# Tuning a minibinder against a DUF177 domain-containing protein

The target is a DUF177 domain-containing protein from a Chloroflexota bacterium.

Target sequence: MEYNVSALLQERSGSTRTFLVDEQYQLQKVLGSLALMKIEHGILVTADLRVTGVGLECSSCVTQFKADLDISFQEEFMPKYHPEFGTLLPSEADDFRIDDRMVLNISEALRQYLETEIPIAPRCQQNCLGLCSGCGQNLNTDECACKEQS

Starting binder: NPYERAEVLARYRLDGEPRAVTFTAPGSDLFPLVLRLLKQHGIRGFELEARDDDFRRSLRRRIERSLQ

Modelled complex:
């Protein structure tokens, strides 16, 4: 998901562009909105997105299932050089970047923020019954035929 | 290098009990890993330790902003 920001980078701080997002990203669909705002050294991205079809594995019954996750973030994206003065801007290892073609790509920010919304112990449903400890049967879809054991 | 493995120790309290968790991952993965743990346990107060102090401060700021 790439946006050319060359014109926006030349505008006054506070200038904003708003985009609707309706994209396929890997095996998932991403819907929502982005606001790109010019700040002193770059672009502030404000995102409100819904990612549908996120493939997960139930921590209880091991069933593969899909979930929809909501993501909101605000991150600064910096070019290598100051847009007005051409001086090299300081950077940190985890900074988000605008490339030399003045292209802003939110894919890495999306990846990081999507991961924060994945449950530590995903469940296919709230009251998942899990697997039979004796035979491994999925108790949500099938009856366990295990005999009483001694 | 955001793909180079780094280490962060997170200290916090859960139900009044002190906890410490070490994360070792590529630097680009540390933000989502730490935030997910803190957010899903409802933790608001935490401390971070890391070898690179600039990285530690940047990571803490991003996490604090996201916990609001």
């Amino acid at each position: 998901m790439e946006y050319n920001v060359s014109a926006l980078l030349q505008e006054r701080s506070g200038s904003t562009r708003t985009f609707l997002v309706d994209e396929q990203y890997q095996l998932q669909k991403v819907l929502g909105s982005l606001a790109l705002m010019k700040i002193e050294h770059g672009i502030l991205v404000t995102a409100d997105l819904r990612v549908t079809g996120v493939g997960l594995e139930c921590s209880s019954c091991v069933t593969q299932f899909k979930a929809d996750l909501d993501i909101s973030f605000q991150e600064e994206f910096m070019p290598k050089y100051h847009p007005e003065f051409g001086t090299l801007l300081p950077s940190e290892a985890d900074d988000f970047r605008i490339d030399d073609r003045m292209v802003l790509n939110i894919s890495e920010a999306l990846r990081q923020y999507l991961e924060t919304e994945i449950p530590i112990a995903p469940r296919c449903q709230q009251n998942c019954l899990g697997l039979c400890s004796g035979c491994g049967q999925n108790l949500n879809t099938d009856e366990c035929a295990c005999k009483e054991q001694s | 290098n955001p793909y180079e493995r780094a280490e962060v120790l997170a200290r916090y309290r859960l139900d009044g009990e002190p906890r410490a968790v070490t994360f070792t991952a590529p630097g680009s993965d540390l933000f989502p890993l730490v935030l997910r743990l803190l957010k899903q346990h409802g933790i608001r107060g935490f401390e971070l330790e890391a070898r690179d102090d600039d990285f530690r401060r940047s990571l803490r700021r991003r996490i604090e902003r996201s916990l609001q």

All structures and effects on binding described here come from computation, and none has been measured.

## Helix 2 and the binder's periphery

What does p.Asp54Gly + p.Arg62Ala do to the starting design, our first incumbent? Both changes lie in the binder's helix 2. Asp54 only grazes target Glu92, while Arg62 forms salt bridges with target Glu75 and Asp94, rests against Phe96 and hydrogen-bonds to Gln112.

Predicted affinity decreases sharply, and the variant cannot be placed reliably on the target. Losing the well-connected arginine is the likelier cause, but glycine can also loosen a helix, and this round cannot separate the two.

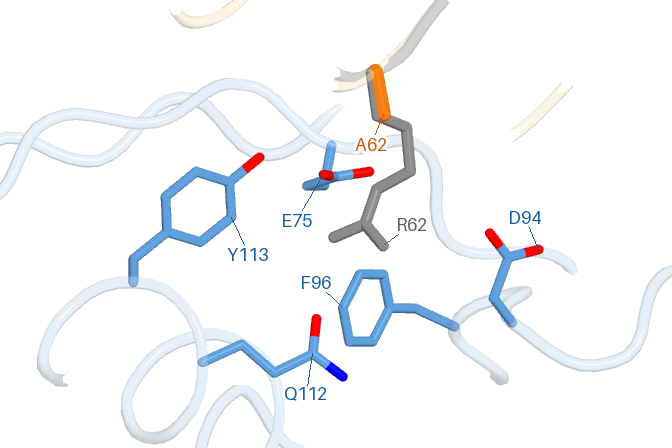
Position 62 in p.Arg62Ala, overlaid on the incumbent's pose near target Glu75, Asp94, Phe96 and Gln112, with the old side chain gray, the new one orange and target residues blue. Throughout, dashed lines are the polar contacts of just the one model drawn; the discussion ignores those that don't recur across predictions.

Can p.His41Asn + p.Phe55Ala make a difference? Neither His41, in the binder's helix 1, nor Phe55, in helix 2, keeps a steady contact with the target.

Predicted binding is stronger, and the pair enters the incumbent. Asn41 brushes target Ile120, and Ala55 makes no lasting contact. So little contact hardly explains the gain, and neither change can be credited alone.

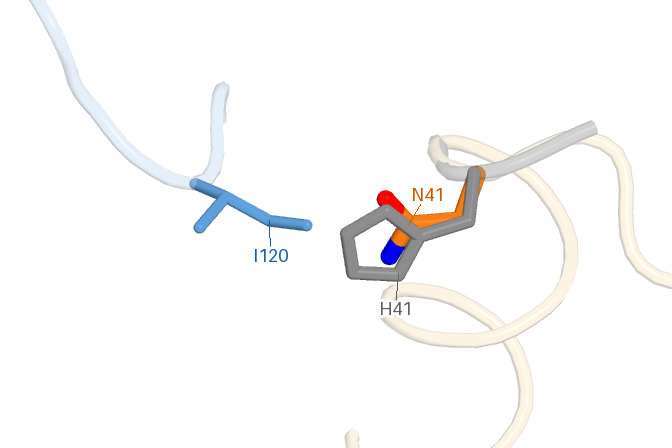
The p.His41Asn change beside target Ile120.

How about p.Arg5Pro? Arg5 sits in the binder's first strand and has no stable contact with the target.

Predicted affinity stays about the same, so the incumbent is kept. Pro5 does not engage the target either, which suggests that this position has little bearing on the interface.

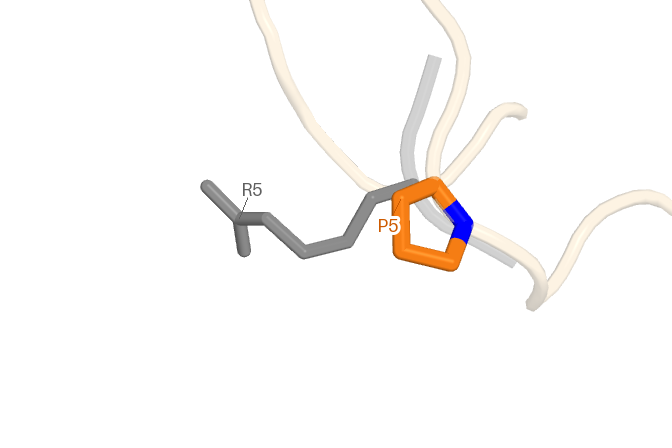
The p.Arg5Pro change, with no target residue near enough to draw.

## Along helix 1 and its neighbors

What follows from p.Asp29Pro + p.Ser66Asp? Binder Asp29, early in helix 1, forms a salt bridge with target Arg111. Binder Ser66, in helix 2, lightly touches target Tyr113.

Predicted binding is much weaker, with no dependable bound arrangement. Proline cannot pair with the arginine, and Asp66 adds negative charge near an already acidic surface. Either could be responsible.

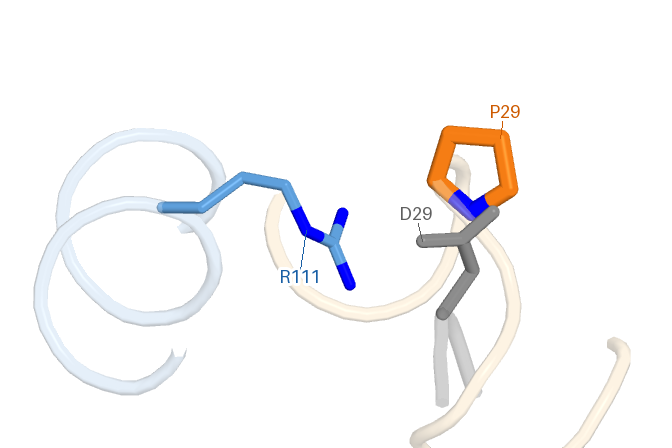
The p.Asp29Pro change, superimposed on the incumbent's pose near target Arg111.

What happens when p.Gly27Arg puts a long, charged side chain at the start of helix 1? The binder's glycine has no persistent contact with the target.

Predicted affinity increases, and Arg27 is carried forward. It just reaches Ala93 and Asp94 in a target loop. No salt bridge appears, but a positive charge plausibly suits a loop that carries both Glu92 and Asp94.

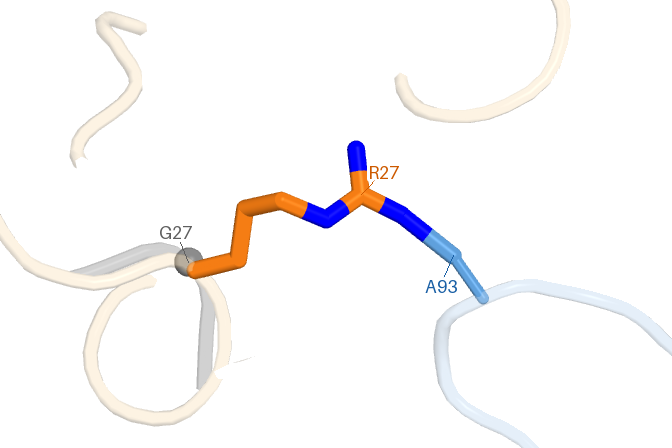
The p.Gly27Arg change next to target Ala93.

Is there room for p.Leu37Tyr? Binder Leu37, in helix 1, makes only glancing contact with target Ile120.

The change brings a large decrease in predicted affinity and is dropped. Tyr37 skims Ile120 just as leucine did, so the contacts do not explain the loss. The bigger ring might disturb the binder's own packing.

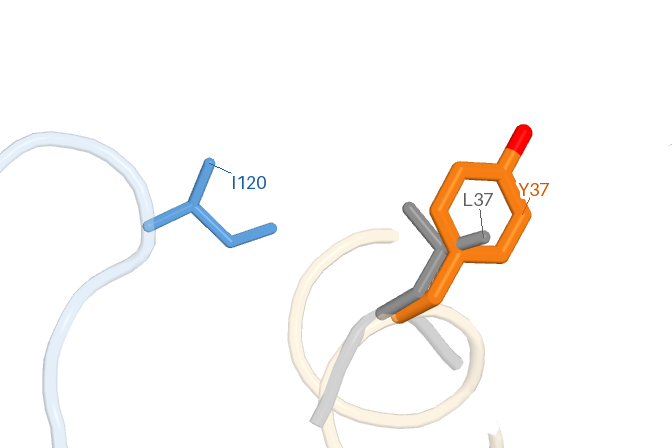
The p.Leu37Tyr change beside target Ile120.

How does p.Asp29Pro fare alone? It again replaces the binder's partner for target Arg111, this time with Ser66 left in place.

Predicted binding is once more far weaker, and no convincing complex emerges. The proline is therefore damaging without Asp66. It removes the negative charge and constrains the backbone, and both effects may contribute.

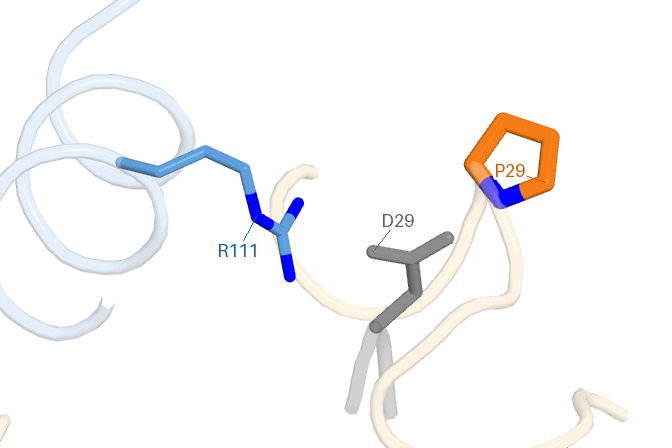
The lone p.Asp29Pro change, laid over the incumbent's pose near target Arg111.

What comes of p.Gln40His? Late in the binder's helix 1, Gln40 hydrogen-bonds to the backbone of target Thr116, Ile118 and Ile120, and lies against Pro119 and Ile120.

Predicted affinity decreases, so glutamine stays. His40 still rests on Ile120 but loses the backbone bonds, although binder Arg36 gains one to target Pro119. Glutamine's flexible amide can both donate and accept hydrogen bonds, and a stiffer ring probably cannot reach the same partners.

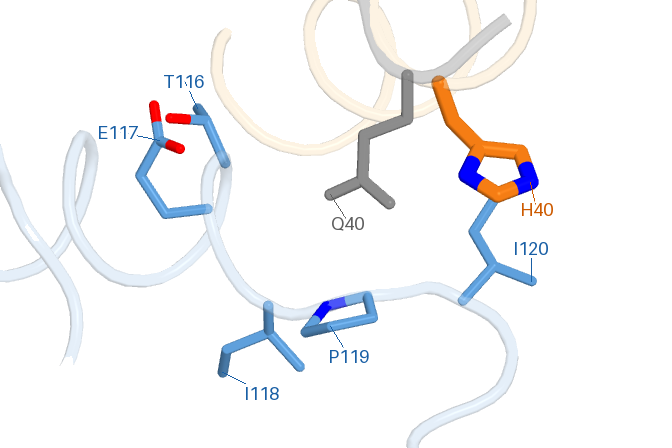
The p.Gln40His change against target residues Thr116 through Ile120.

Where does p.Asp29Met + p.Arg65Trp lead? Both old binder residues form salt bridges, Asp29 with target Arg111 and Arg65, in helix 2, with target Glu75.

The result is much weaker predicted binding, and the incumbent stands. Met29 now lies against target Glu115, while Trp65 leans on and hydrogen-bonds to target Gln74. Both salt bridges are gone, as is one between binder Arg61 and target Glu92. The new contacts seem a poor exchange for these charge pairs, though the blame cannot be divided between the changes.

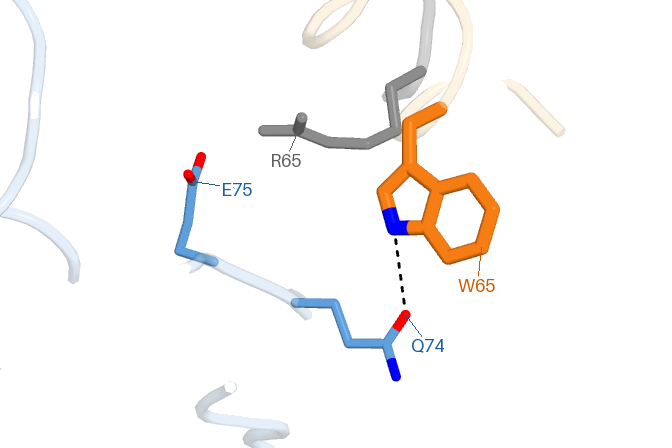
The p.Arg65Trp change near target Gln74 and Glu75.

Could p.Gln40Arg serve where the binder's glutamine bonds to the backbone of target Thr116, Ile118 and Ile120?

Predicted affinity decreases steeply, and the model settles on no trustworthy placement. Arginine is longer, and its side chain donates hydrogen bonds without accepting them. Together with the histidine result, this suggests that the site depends on glutamine's particular reach and bonding pattern.

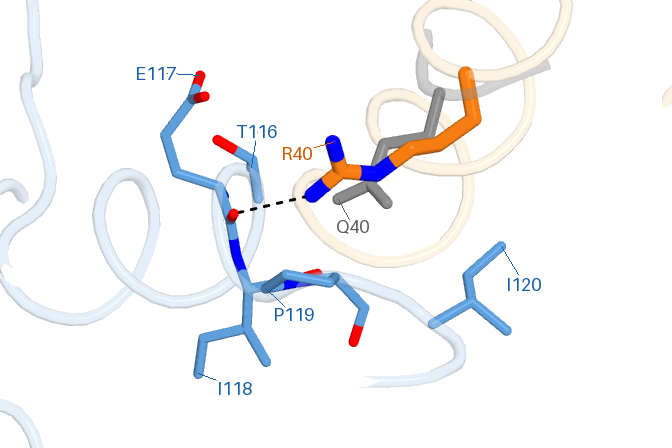
The p.Gln40Arg change alongside target residues Thr116 through Ile120.

Does the modest swap p.Leu35Met register? Binder Leu35, midway along helix 1, sits against target Thr116.

It does: predicted binding is stronger, and Met35 joins the incumbent. Methionine keeps the Thr116 contact, and binder Ser66 gains a hydrogen bond to target Tyr113. An unbranched, flexible side chain may let the two surfaces settle together more comfortably.

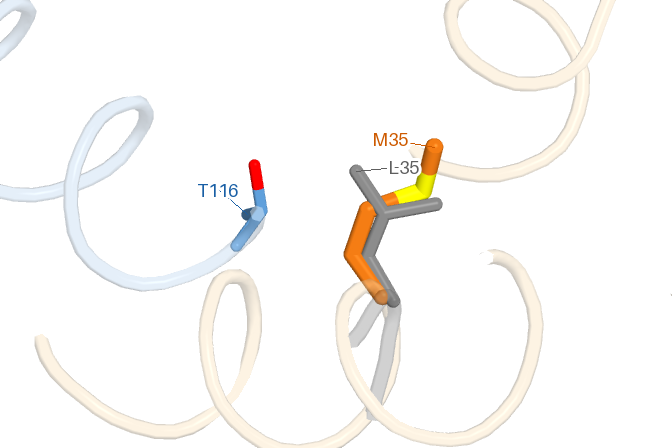
The p.Leu35Met change at target Thr116.

And p.Phe31Leu, another exchange of hydrophobic residues? Binder Phe31, in helix 1, packs against target Tyr113.

Here predicted affinity decreases greatly, and phenylalanine is retained. Leu31 still meets Tyr113, but other contacts shift. Binder Arg36 loses its salt bridge to target Glu115, though it still touches that residue, and leaves Ile120. Binder Gln40 loses its bond to target Thr116, and binder Asp29 comes close to the like-charged Glu115. A regained salt bridge from binder Arg62 to target Asp94 does not compensate. The aromatic ring probably helps seat the whole helix.

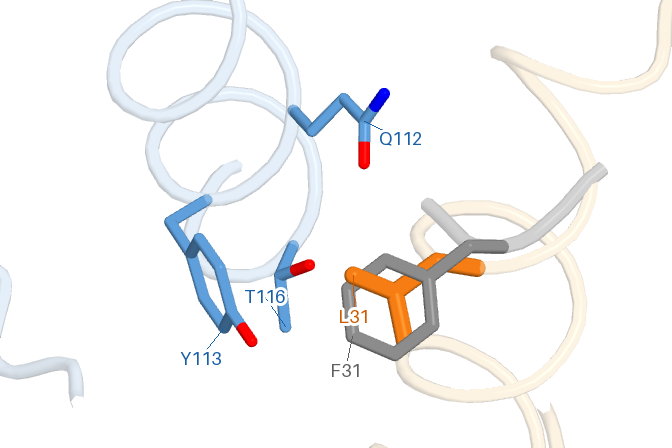
The p.Phe31Leu change among target Gln112, Tyr113 and Thr116.

## Helix 2 opposite target Glu75 and Phe96

What is the effect of p.Leu59Phe + p.Arg62Val? Binder Leu59 makes a backbone hydrogen bond with target Asp94. In this incumbent, Arg62 pairs with target Glu75, rests on Phe96 and bonds to Gln112.

Predicted binding is far weaker, and no reliable complex is found. Valine lacks both arginine's reach and its charge, although the added bulk of Phe59 could also contribute.

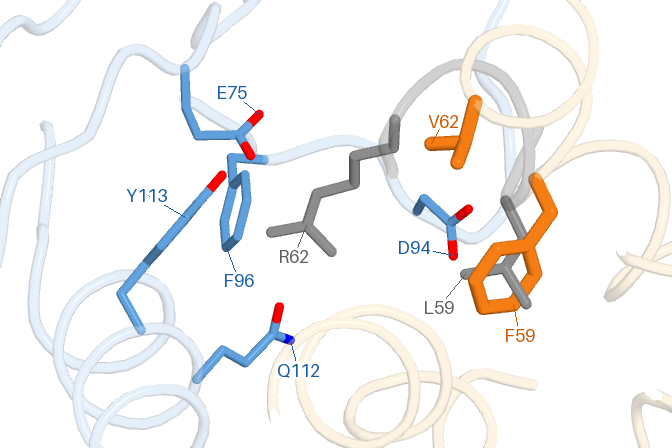
The p.Arg62Val and p.Leu59Phe changes, overlaid on the incumbent's pose near target Glu75, Asp94, Phe96 and Gln112.

Would p.Arg62Phe alone suit the spot where the binder's arginine meets target Phe96, Glu75 and Gln112?

A large decrease in predicted affinity follows, again without a credible placement. A ring could in principle pack against Phe96, but it offers nothing polar to Glu75 or Gln112. This single change shows that the position matters in its own right.

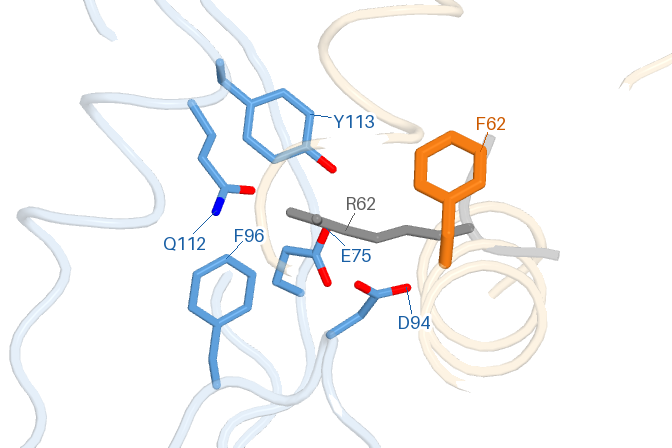
The p.Arg62Phe change, superimposed on the incumbent's pose near target Glu75, Phe96 and Gln112.

What if the ring carries a hydroxyl, as in p.Arg62Tyr? The same contacts with target Glu75, Phe96 and Gln112 are in play.

Predicted binding is much weaker here too, and the bound arrangement is uncertain. Arg62 remains. Every replacement tried is uncharged, so the site likely needs a positive charge on a long, flexible side chain.

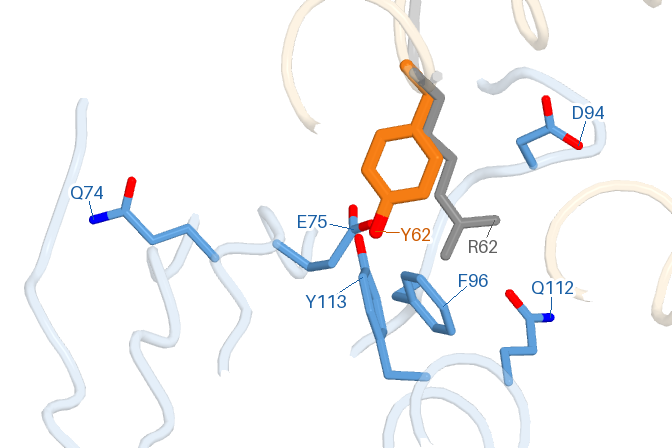
The p.Arg62Tyr change, laid over the incumbent's pose near target Gln74, Glu75, Phe96 and Gln112.

## Around the target's helix

How does the interface respond to p.Met35Tyr + p.Arg65Asn? Binder Met35 lies against target Thr116, and binder Arg65 pairs with target Glu75.

Predicted affinity decreases, and neither change is kept. Tyr35 preserves the Thr116 contact, but Asn65 has no steady partner. Binder Lys39 gains a bond to the backbone of target Thr116, while binder Arg36 loses one to target Ile118. The missing salt bridge is a plausible cause, but so is the bulkier residue at 35.

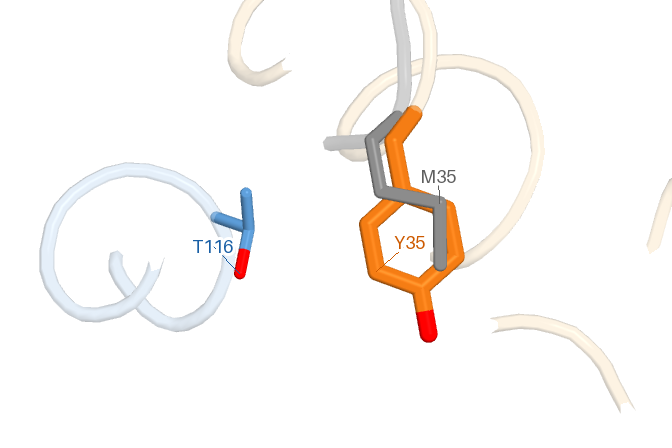
The p.Met35Tyr change at target Thr116.

What about p.Ser28Pro, near the start of helix 1? Binder Ser28 makes backbone hydrogen bonds with target Arg111 and Gln112.

Predicted binding becomes far weaker, with no well-defined complex, so serine stays. Proline has no backbone amide hydrogen to donate, and its ring may crowd this close approach to the target.

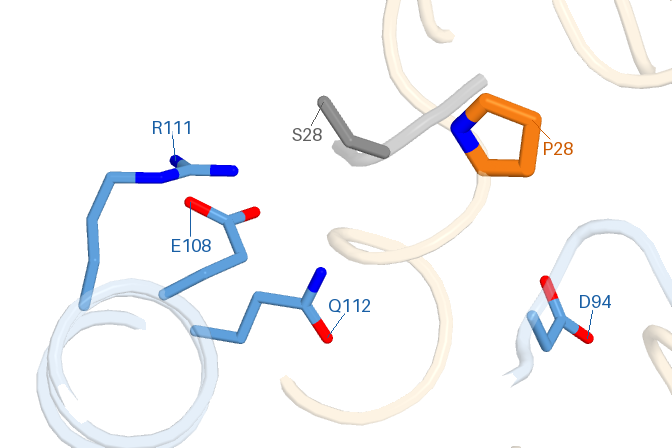
The p.Ser28Pro change, overlaid on the incumbent's pose near target Asp94, Glu108, Arg111 and Gln112.

## What the target wants

The best design carries p.Gly27Arg + p.Leu35Met + p.His41Asn + p.Phe55Ala. Its predicted binding is much stronger than that of the starting design, and its interface is modelled with confidence.

Final binder: NPYERAEVLARYRLDGEPRAVTFTAPRSDLFPLVMRLLKQNGIRGFELEARDDDARRSLRRRIERSLQ

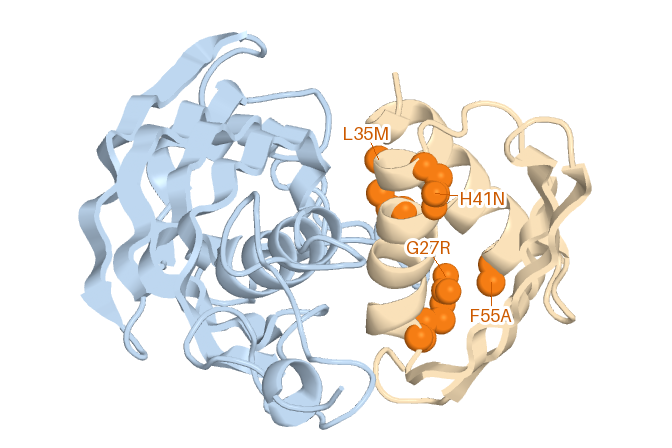
The whole final complex, with the target pale blue, the binder pale orange and side chains that differ from the start as orange spheres.

On the binder's helix 1, the predictions favor serine at 28 and aspartate at 29 by target Arg111, an aromatic ring at 31 against Tyr113, and flexible methionine at 35 against Thr116. Glutamine at 40 suits the target backbone from Thr116 to Ile120. Binder Pro32, Arg36 and Lys39 also line this face, but were never varied.

Toward the target's acidic patch of Glu75, Glu92 and Asp94, the predictions favor positive charge. Binder Arg62 has the clearest support, and Arg27 helps at the edge. Arg61 and Arg65 supply salt bridges, though neither was tested alone. Binder Ser58, Leu59 and Ser66 add hydrogen bonds, and the benefit of Asn41 and Ala55 is known only as a pair.

The predictions argue against proline at binder positions 28 or 29, leucine at 31, tyrosine at 37, histidine or arginine at 40, and uncharged residues at 62. More broadly, they favor keeping this target's charge pairs and backbone hydrogen bonds over trading them for hydrophobic bulk.